# Residue replacements in a nanobody against a bacterial toxin

The target was a bacterial toxin, possibly a single domain of it: MKTYSWDTKKNETLKKLRGISFEEIVYYLSAGHLMDVIDNNKYPDQSIFVIEMNKYIYLVPFKETENQITLITIFKSRKATKKYLKSRK

The starting nanobody, numbered sequentially like the target: QVQLQESGGGLVQAGGSLRLSCAASRSTLTILGANWYRQPPGMQRELVATISVRGKTDYADSVKGRFTISRDRARNTVYLQMNSLKPEDTGVYYCNAKSFDVLSGSRDRYWGQGTQVTVSS

Computed backbone of the complex, before any changes:
Amino acid sequence: MKTYSWDTKKNETLKKLRGISFEEIVYYLSAGHLMDVIDNNKYPDQSIFVIEMNKYIYLVPFKETENQITLITIFKSRKATKKYLKSRK
Amino acid sequence: QVQLQESGGGLVQAGGSLRLSCAASRSTLTILGANWYRQPPGMQRELVATISVRGKTDYADSVKGRFTISRDRARNTVYLQMNSLKPEDTGVYYCNAKSFDVLSGSRDRYWGQGTQVTVSS
Repeated sequence: MKTYSWDTKKNETLKKLRGISFEEIVYYLSAGHLMDVIDNNKYPDQSIFVIEMNKYIYLVPFKETENQITLITIFKSRKATKKYLKSRK
Repeated sequence: QVQLQESGGGLVQAGGSLRLSCAASRSTLTILGANWYRQPPGMQRELVATISVRGKTDYADSVKGRFTISRDRARNTVYLQMNSLKPEDTGVYYCNAKSFDVLSGSRDRYWGQGTQVTVSS
């Protein structure tokens, strides 16, 4: 079983500038809002959580080791919102 | 250990209907996208229907128009609605799903154990 971790300074910056936190991401993962897990083409050792929150898609790049899942950042995506929420069903 | 469980199989007359379900055995395992396969008696396993992680569906020609794959994200379950069943639809039906376990962080593709569908004439 792996633990979730993140850079504390980055998390505070996300809270201040974007009103969102890594703690919220972990909550939404557990609450059934995970839509997909995709590869990160730019960083091959990373993957991306595709998460629905309040009718919008957020992308959360992460790294995985034997013991940890490290959340890197959080960003809203209009393009992914169109792909995942408009094409459902 | 079994990560996915199929249910809803049984004996049905030709022309009848069945709905198969594929569910995760643990609440932490999220089903993202899924396939249904079937194995007719004495034959190899063949793909029947797919639902992608984005919800795009596709079907084998032999079942198109009769079978419908669907996903209920709230129930974390994938279904195969089978209508107008024919004897040649007889076989063991298997769920194969791309899944993610939110506690362990594992991403993998799992198989269920299968559920028997028998269509009598």

Nothing was measured in a laboratory, so every structure and every effect described here is a computational prediction.

## Step 1: L32→K

Replacing the binder's L32 with lysine lowered predicted affinity. This CDR1 leucine had rested against the target's L34 and D36. Lysine might have paired with that aspartate, but the variant could not be placed reliably on the toxin. Losing a hydrophobic neighbor for target L34 may have outweighed any charge attraction.

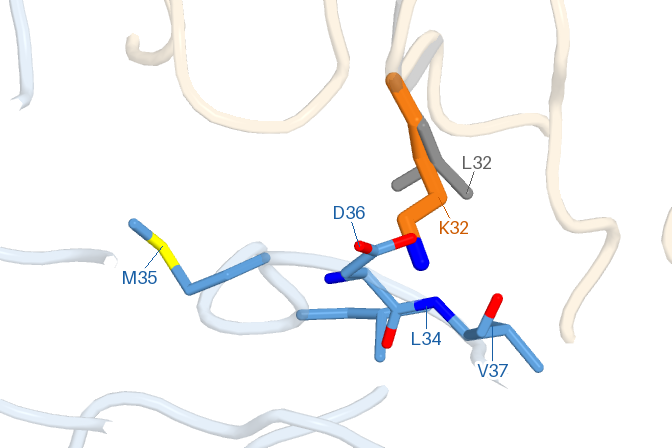
L32→K is overlaid on the earlier design's pose near target L34 and D36, with the old side chain gray, the new one orange and target residues blue. Only one of the repeated predictions is pictured each time, with dashes for its possible hydrogen bonds; the text follows the consensus of the predictions, so the two can differ.

## Step 2: L32→N

Predicted binding was also reduced by L32→N, and the complex was again uncertain. Asparagine is close to leucine in size but polar, so it probably made a poor partner for target L34. The starting design remained the incumbent, the best design so far.

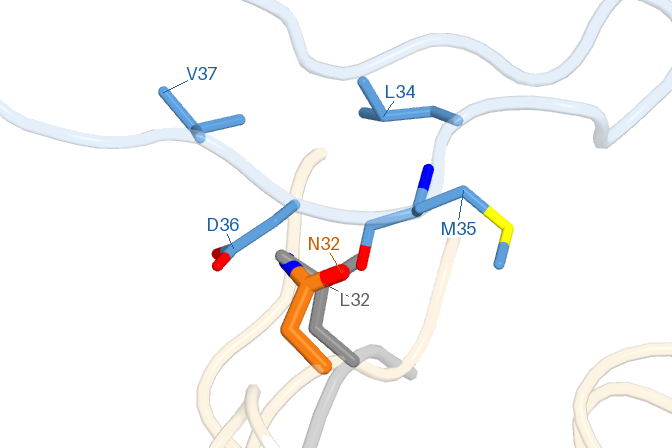
L32→N is shown beside target L34, M35, D36 and V37.

## Step 3: R54→G

With R54→G in the binder's CDR2, predicted affinity was lower. The arginine had lain against target K83 and Y84, although this put its positive charge near that of K83. Glycine removed the like charge along with the entire side chain, and no dependable pose emerged. The packing may have been worth more than the repulsion cost.

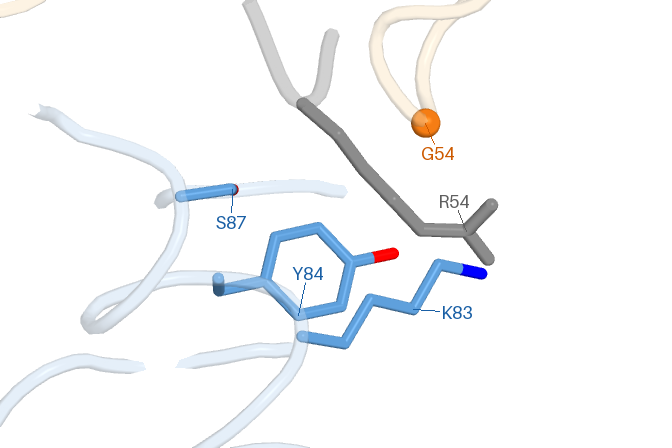
R54→G is shown near target K83, Y84 and S87.

## Step 4: V53→W + R107→P

Together, V53→W + R107→P reduced predicted binding. The binder's V53 had touched target D36. Its CDR3 residue R107 had lain against target V37, hydrogen bonded to that residue's backbone and to S47, and formed a salt bridge with D39. Tryptophan adds considerable bulk, and proline cannot supply arginine's polar bonds. With no reliable pose, neither could be singled out.

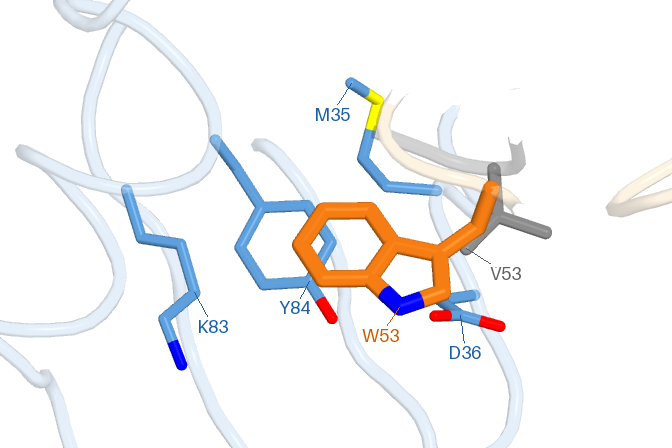
V53→W is shown with target M35, D36, K83 and Y84.

## Step 5: G105→F

Predicted affinity fell with G105→F. This CDR3 glycine had only grazed target E64 and I69. A phenyl ring could in principle reach the isoleucine, but the variant's placement was uncertain. The loop may have lacked room for a ring, or depended on backbone angles that glycine adopts easily.

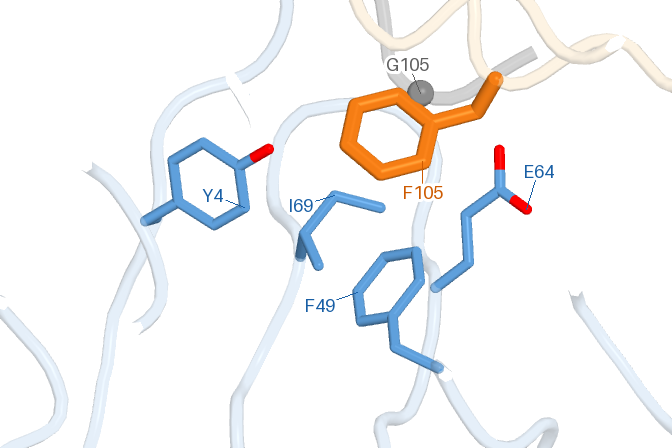
G105→F is shown among target Y4, F49, E64 and I69.

## Step 6: V53→P

V53→P gave a much higher predicted affinity, and this design became the incumbent. Proline sat against target D36 just as valine had, while the binder's R107 lost its salt bridge with target D39. The contacts therefore did not explain the gain. Proline restricts the backbone, and it may have held CDR2 in a shape that suited the toxin.

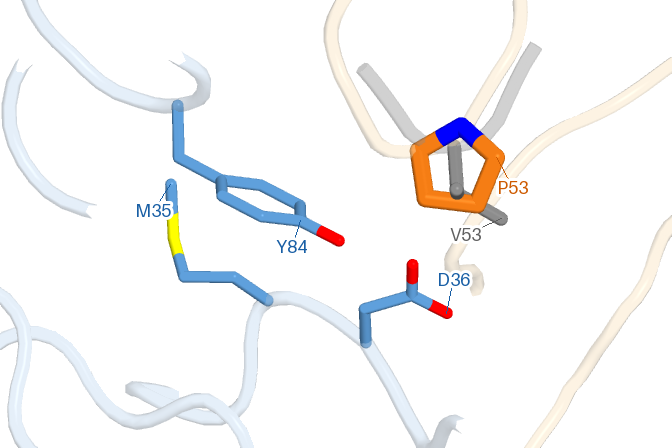
V53→P is shown beside target M35, D36 and Y84.

## Step 7: F100→M

Against the new incumbent, F100→M reduced predicted binding. The binder's CDR3 phenylalanine had covered a hydrophobic patch formed by target L34, V37 and F49, and methionine reached the same residues. The difference may have lain in the quality of the fit, since a flexible chain offers less flat surface than an aromatic ring.

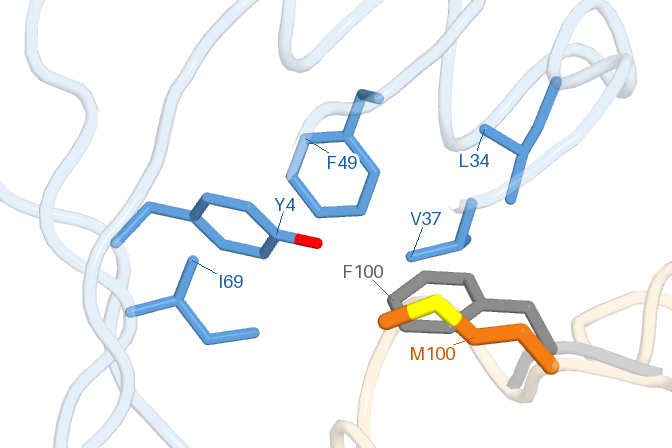
F100→M is shown with target Y4, L34, V37, F49 and I69.

## Step 8: F100→L

Predicted affinity was far lower with F100→L. Leucine is hydrophobic too, but it is shorter than phenylalanine and branched, and the modelled complex became unreliable. Taken with the methionine result, this suggested that the patch around target V37 and F49 called for the size and shape of a ring.

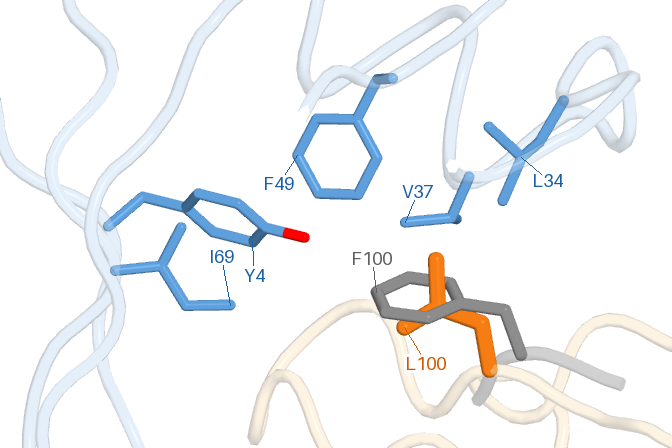
F100→L is shown with target Y4, L34, V37, F49 and I69.

## Step 9: R107→H

R107→H left predicted binding essentially unchanged, and the incumbent kept its arginine. Histidine preserved the contact with target V37 but dropped the hydrogen bond to target S47. That bond apparently contributed little in this design, where the salt bridge to target D39 was already absent.

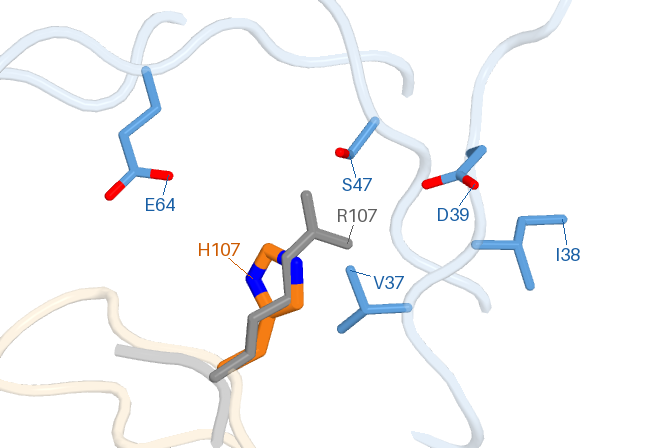
R107→H is shown near target V37, D39 and S47.

## Step 10: L32→D + K98→Y

A large drop in predicted affinity followed L32→D + K98→Y. In the incumbent, L32 lay against target L34, M35 and D36, while K98 in CDR3 formed a salt bridge with target D36 and a hydrogen bond to the backbone of V37. The variant had no trustworthy pose. Adding a negative charge near D36 while removing its positive partner was plausibly costly, though the two effects could not be separated.

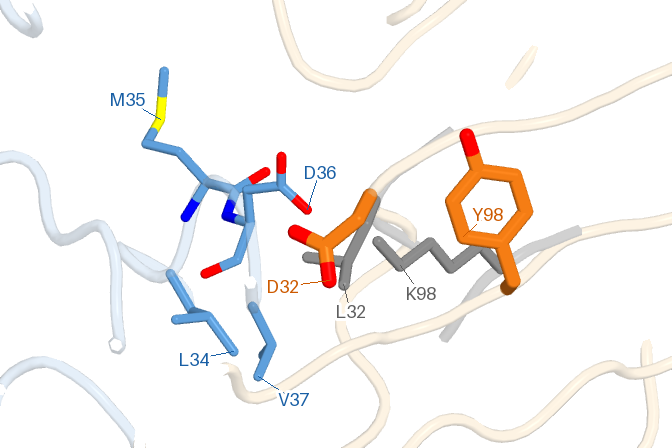
L32→D + K98→Y is overlaid on the earlier design's pose beside target L34, M35, D36 and V37.

## Step 11: L32→V

Predicted binding was greatly reduced by L32→V. Valine still touched target M35 and D36 but no longer reached L34, which the binder's T30 now contacted. Since even this hydrophobic substitute fared poorly, position 32 seemed to need leucine's reach as well as its nonpolar character.

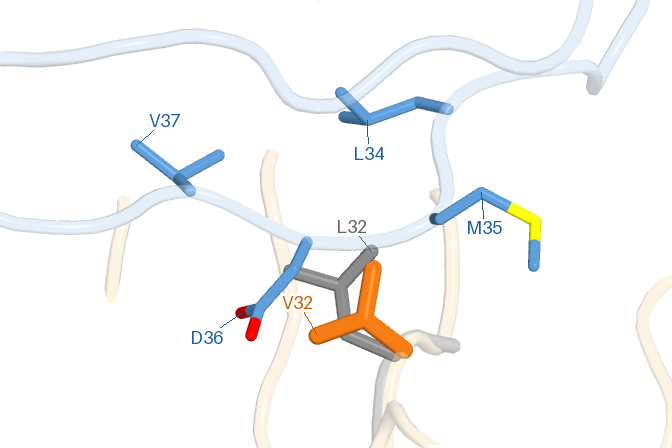
L32→V is shown beside target L34, M35, D36 and V37.

## Step 12: P53→Y + K98→H

The pair P53→Y + K98→H had a much lower predicted affinity. Both of the original binder residues had contacted target D36, and without them the pose was uncertain. Tyrosine gave up proline's compact ring, while histidine, shorter than lysine and mostly neutral, was unlikely to sustain the salt bridge. Either or both could have been responsible.

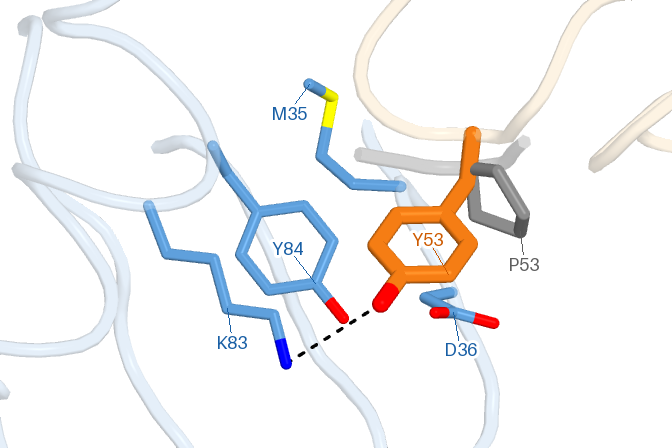
P53→Y is shown with target M35, D36, K83 and Y84.

## Step 13: K98→R

K98→R improved predicted binding and joined P53 in the incumbent. Arginine kept both the salt bridge with target D36 and the hydrogen bond to the backbone of target V37. With the partners unchanged, the reason could only be inferred: its flat guanidinium group has more hydrogen bond donors than lysine's amine and may have engaged both sites with better geometry.

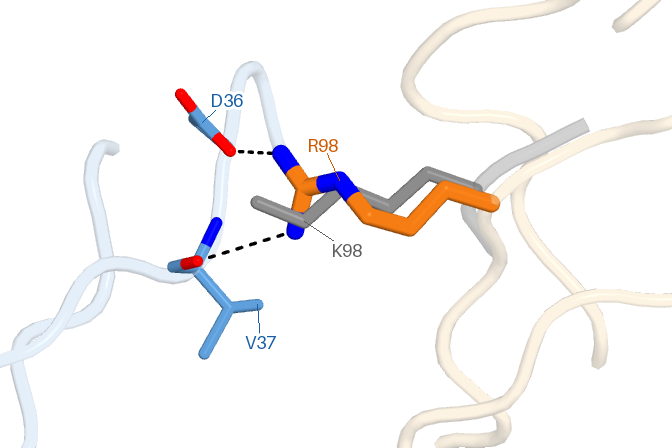
K98→R is shown beside target D36 and V37.

## Step 14: F100→M

Tried in the design carrying R98, F100→M sharply reduced predicted binding. Methionine retained contact with target L34 and F49 but this time lost V37. Its poorer showing in both backgrounds strengthened the inference that phenylalanine's ring filled the patch better.

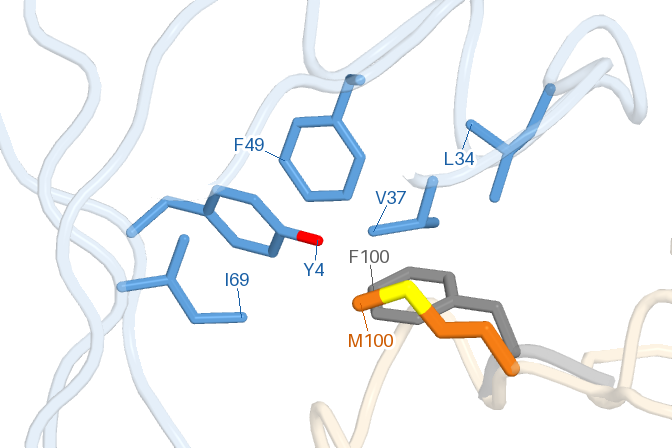
F100→M is shown with target Y4, L34, V37, F49 and I69.

## Step 15: P53→I

Predicted affinity was much lower after P53→I. Proline had rested against target D36, whereas the isoleucine variant could not be positioned with confidence. Isoleucine offers ample hydrophobic surface, so the result fit the idea that proline's value lay in its compact shape or its hold on the backbone.

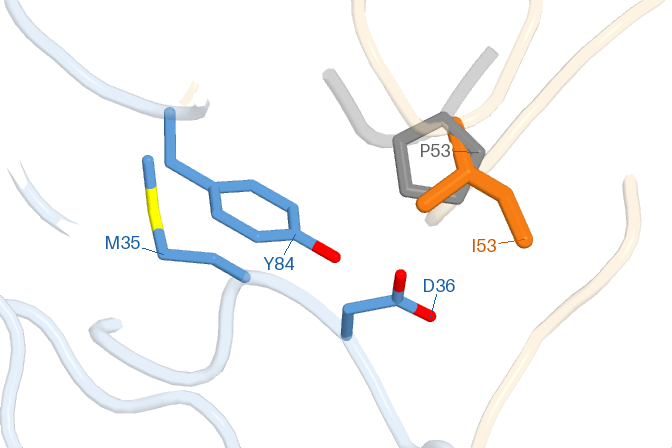
P53→I is shown beside target M35, D36 and Y84.

## Step 16: P53→V + R109→Q

P53→V + R109→Q greatly reduced predicted binding. The restored valine still touched target D36, and the binder's R107 even gained a hydrogen bond to the backbone of target V37. Position 109 in CDR3 made no consistent contact with the toxin before or after. Step 6 pointed to the loss of proline as the likelier cause, although an indirect effect of Q109 could not be excluded.

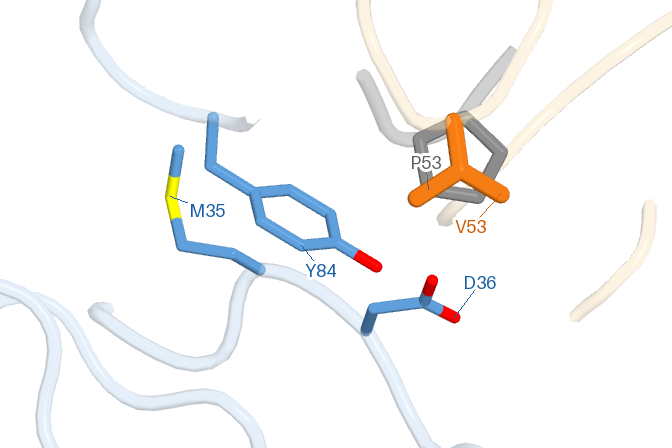
P53→V is shown beside target M35, D36 and Y84.

## Step 17: T30→I + R54→Y

Predicted affinity was higher with T30→I + R54→Y, and both replacements entered the incumbent. In CDR1, threonine had only brushed target L29 and L34, whereas the larger, nonpolar isoleucine settled against target S30, A31 and L34. In CDR2, tyrosine kept arginine's packing against target K83 and Y84 without placing a positive charge near K83 and R88. Both changes made chemical sense, but neither was tested alone.

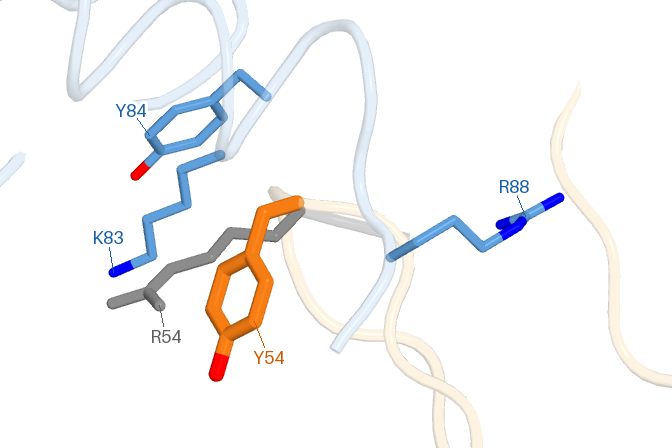
R54→Y is shown with target K83, Y84 and R88.

## Step 18: S104→L

No clear change in predicted binding came from S104→L, so it was not carried forward. The CDR3 serine had been in marginal contact with target K2 and E64, and leucine only skimmed target M1 and K2. The added hydrophobic surface apparently found little to bury itself against.

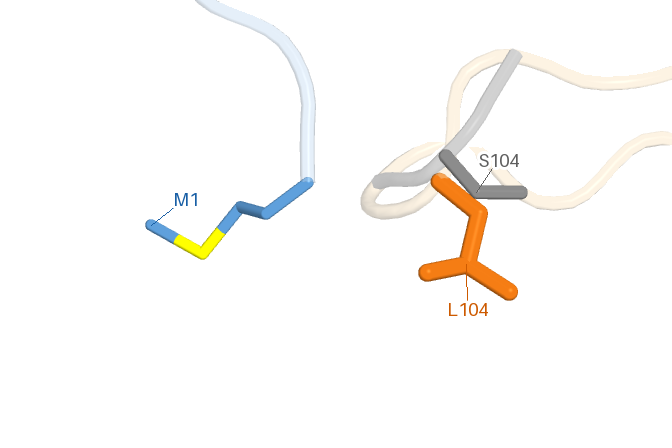
S104→L is shown near target M1.

## Step 19: Y54→D + G105→N

With Y54→D + G105→N, predicted affinity was far lower. Aspartate kept tyrosine's contacts with target K83 and Y84, added a salt bridge to K83, and hydrogen bonded through its backbone to target R88. Where glycine had scarcely met target E64 and I69, asparagine lay against Y4 and I69 and hydrogen bonded to Y4 and the backbone of K2.

Other contacts disappeared, however. The binder's I30 left target L34, and the backbones of its V102 and L103 lost their hydrogen bonds to target Y4 and the K2 backbone, respectively. Asparagine may have disturbed CDR3 by competing for those partners, but its effect was not isolated from that of D54. Attractive new bonds had to be weighed against losses elsewhere.

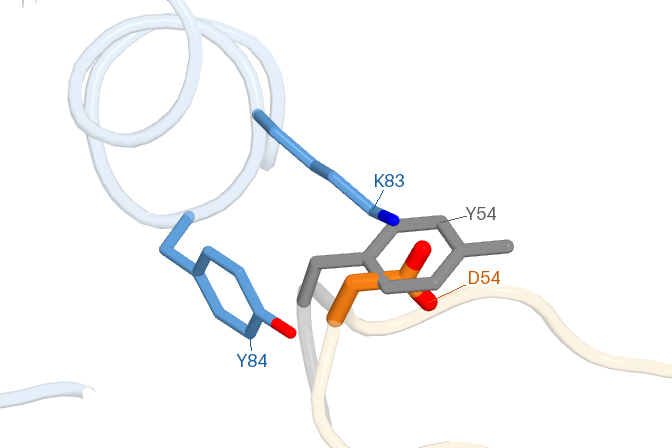
Y54→D is shown beside target K83 and Y84.

## The resulting design

The best design overall was the incumbent from step 17, carrying T30→I + V53→P + R54→Y + K98→R. Its predicted affinity was far higher than that of the starting nanobody, and its interface was modelled with confidence.

Its sequence was: QVQLQESGGGLVQAGGSLRLSCAASRSTLIILGANWYRQPPGMQRELVATISPYGKTDYADSVKGRFTISRDRARNTVYLQMNSLKPEDTGVYYCNARSFDVLSGSRDRYWGQGTQVTVSS

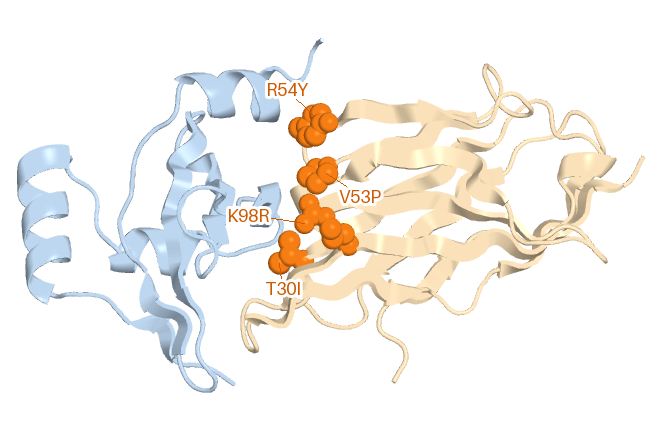
The whole final complex is shown with the target pale blue, the binder pale orange and the side chains that differ from the start as orange spheres.

## What this target wants from a binder

The predictions favored a close fit around the target's L34 to V37 segment. Binder position 98 did best as arginine, pairing with target D36 and the V37 backbone. Position 100 favored phenylalanine against target V37 and F49, and position 32 favored leucine against L34, D36 and V37. Proline was preferred at 53, next to D36, possibly for the shape it gave CDR2. Hydrophobic I30 and uncharged, aromatic Y54 were favored as a pair, meeting the target's S30, A31 and L34 and its helical K83 and Y84, respectively.

Around this core, the binder's V102 and L103 lay against target L29 and M1 and made backbone hydrogen bonds to Y4 and K2. Framework residues R73 and N76 contacted target M35 and A31. None of these binder positions was varied. R107 reached target V37, D39 and S47 in the final model, though histidine had served about as well in an earlier design, and position 104 tolerated leucine without benefit.

The predictions argued against polar or shorter residues at binder position 32, methionine or leucine at 100, giving up proline at 53, and glycine at 54. Removing the positive charge at 98 was also disfavored, though only tested alongside other replacements. Glycine was best left at 105, since both variants with a side chain there had lower predicted affinity, one of them despite new hydrogen bonds.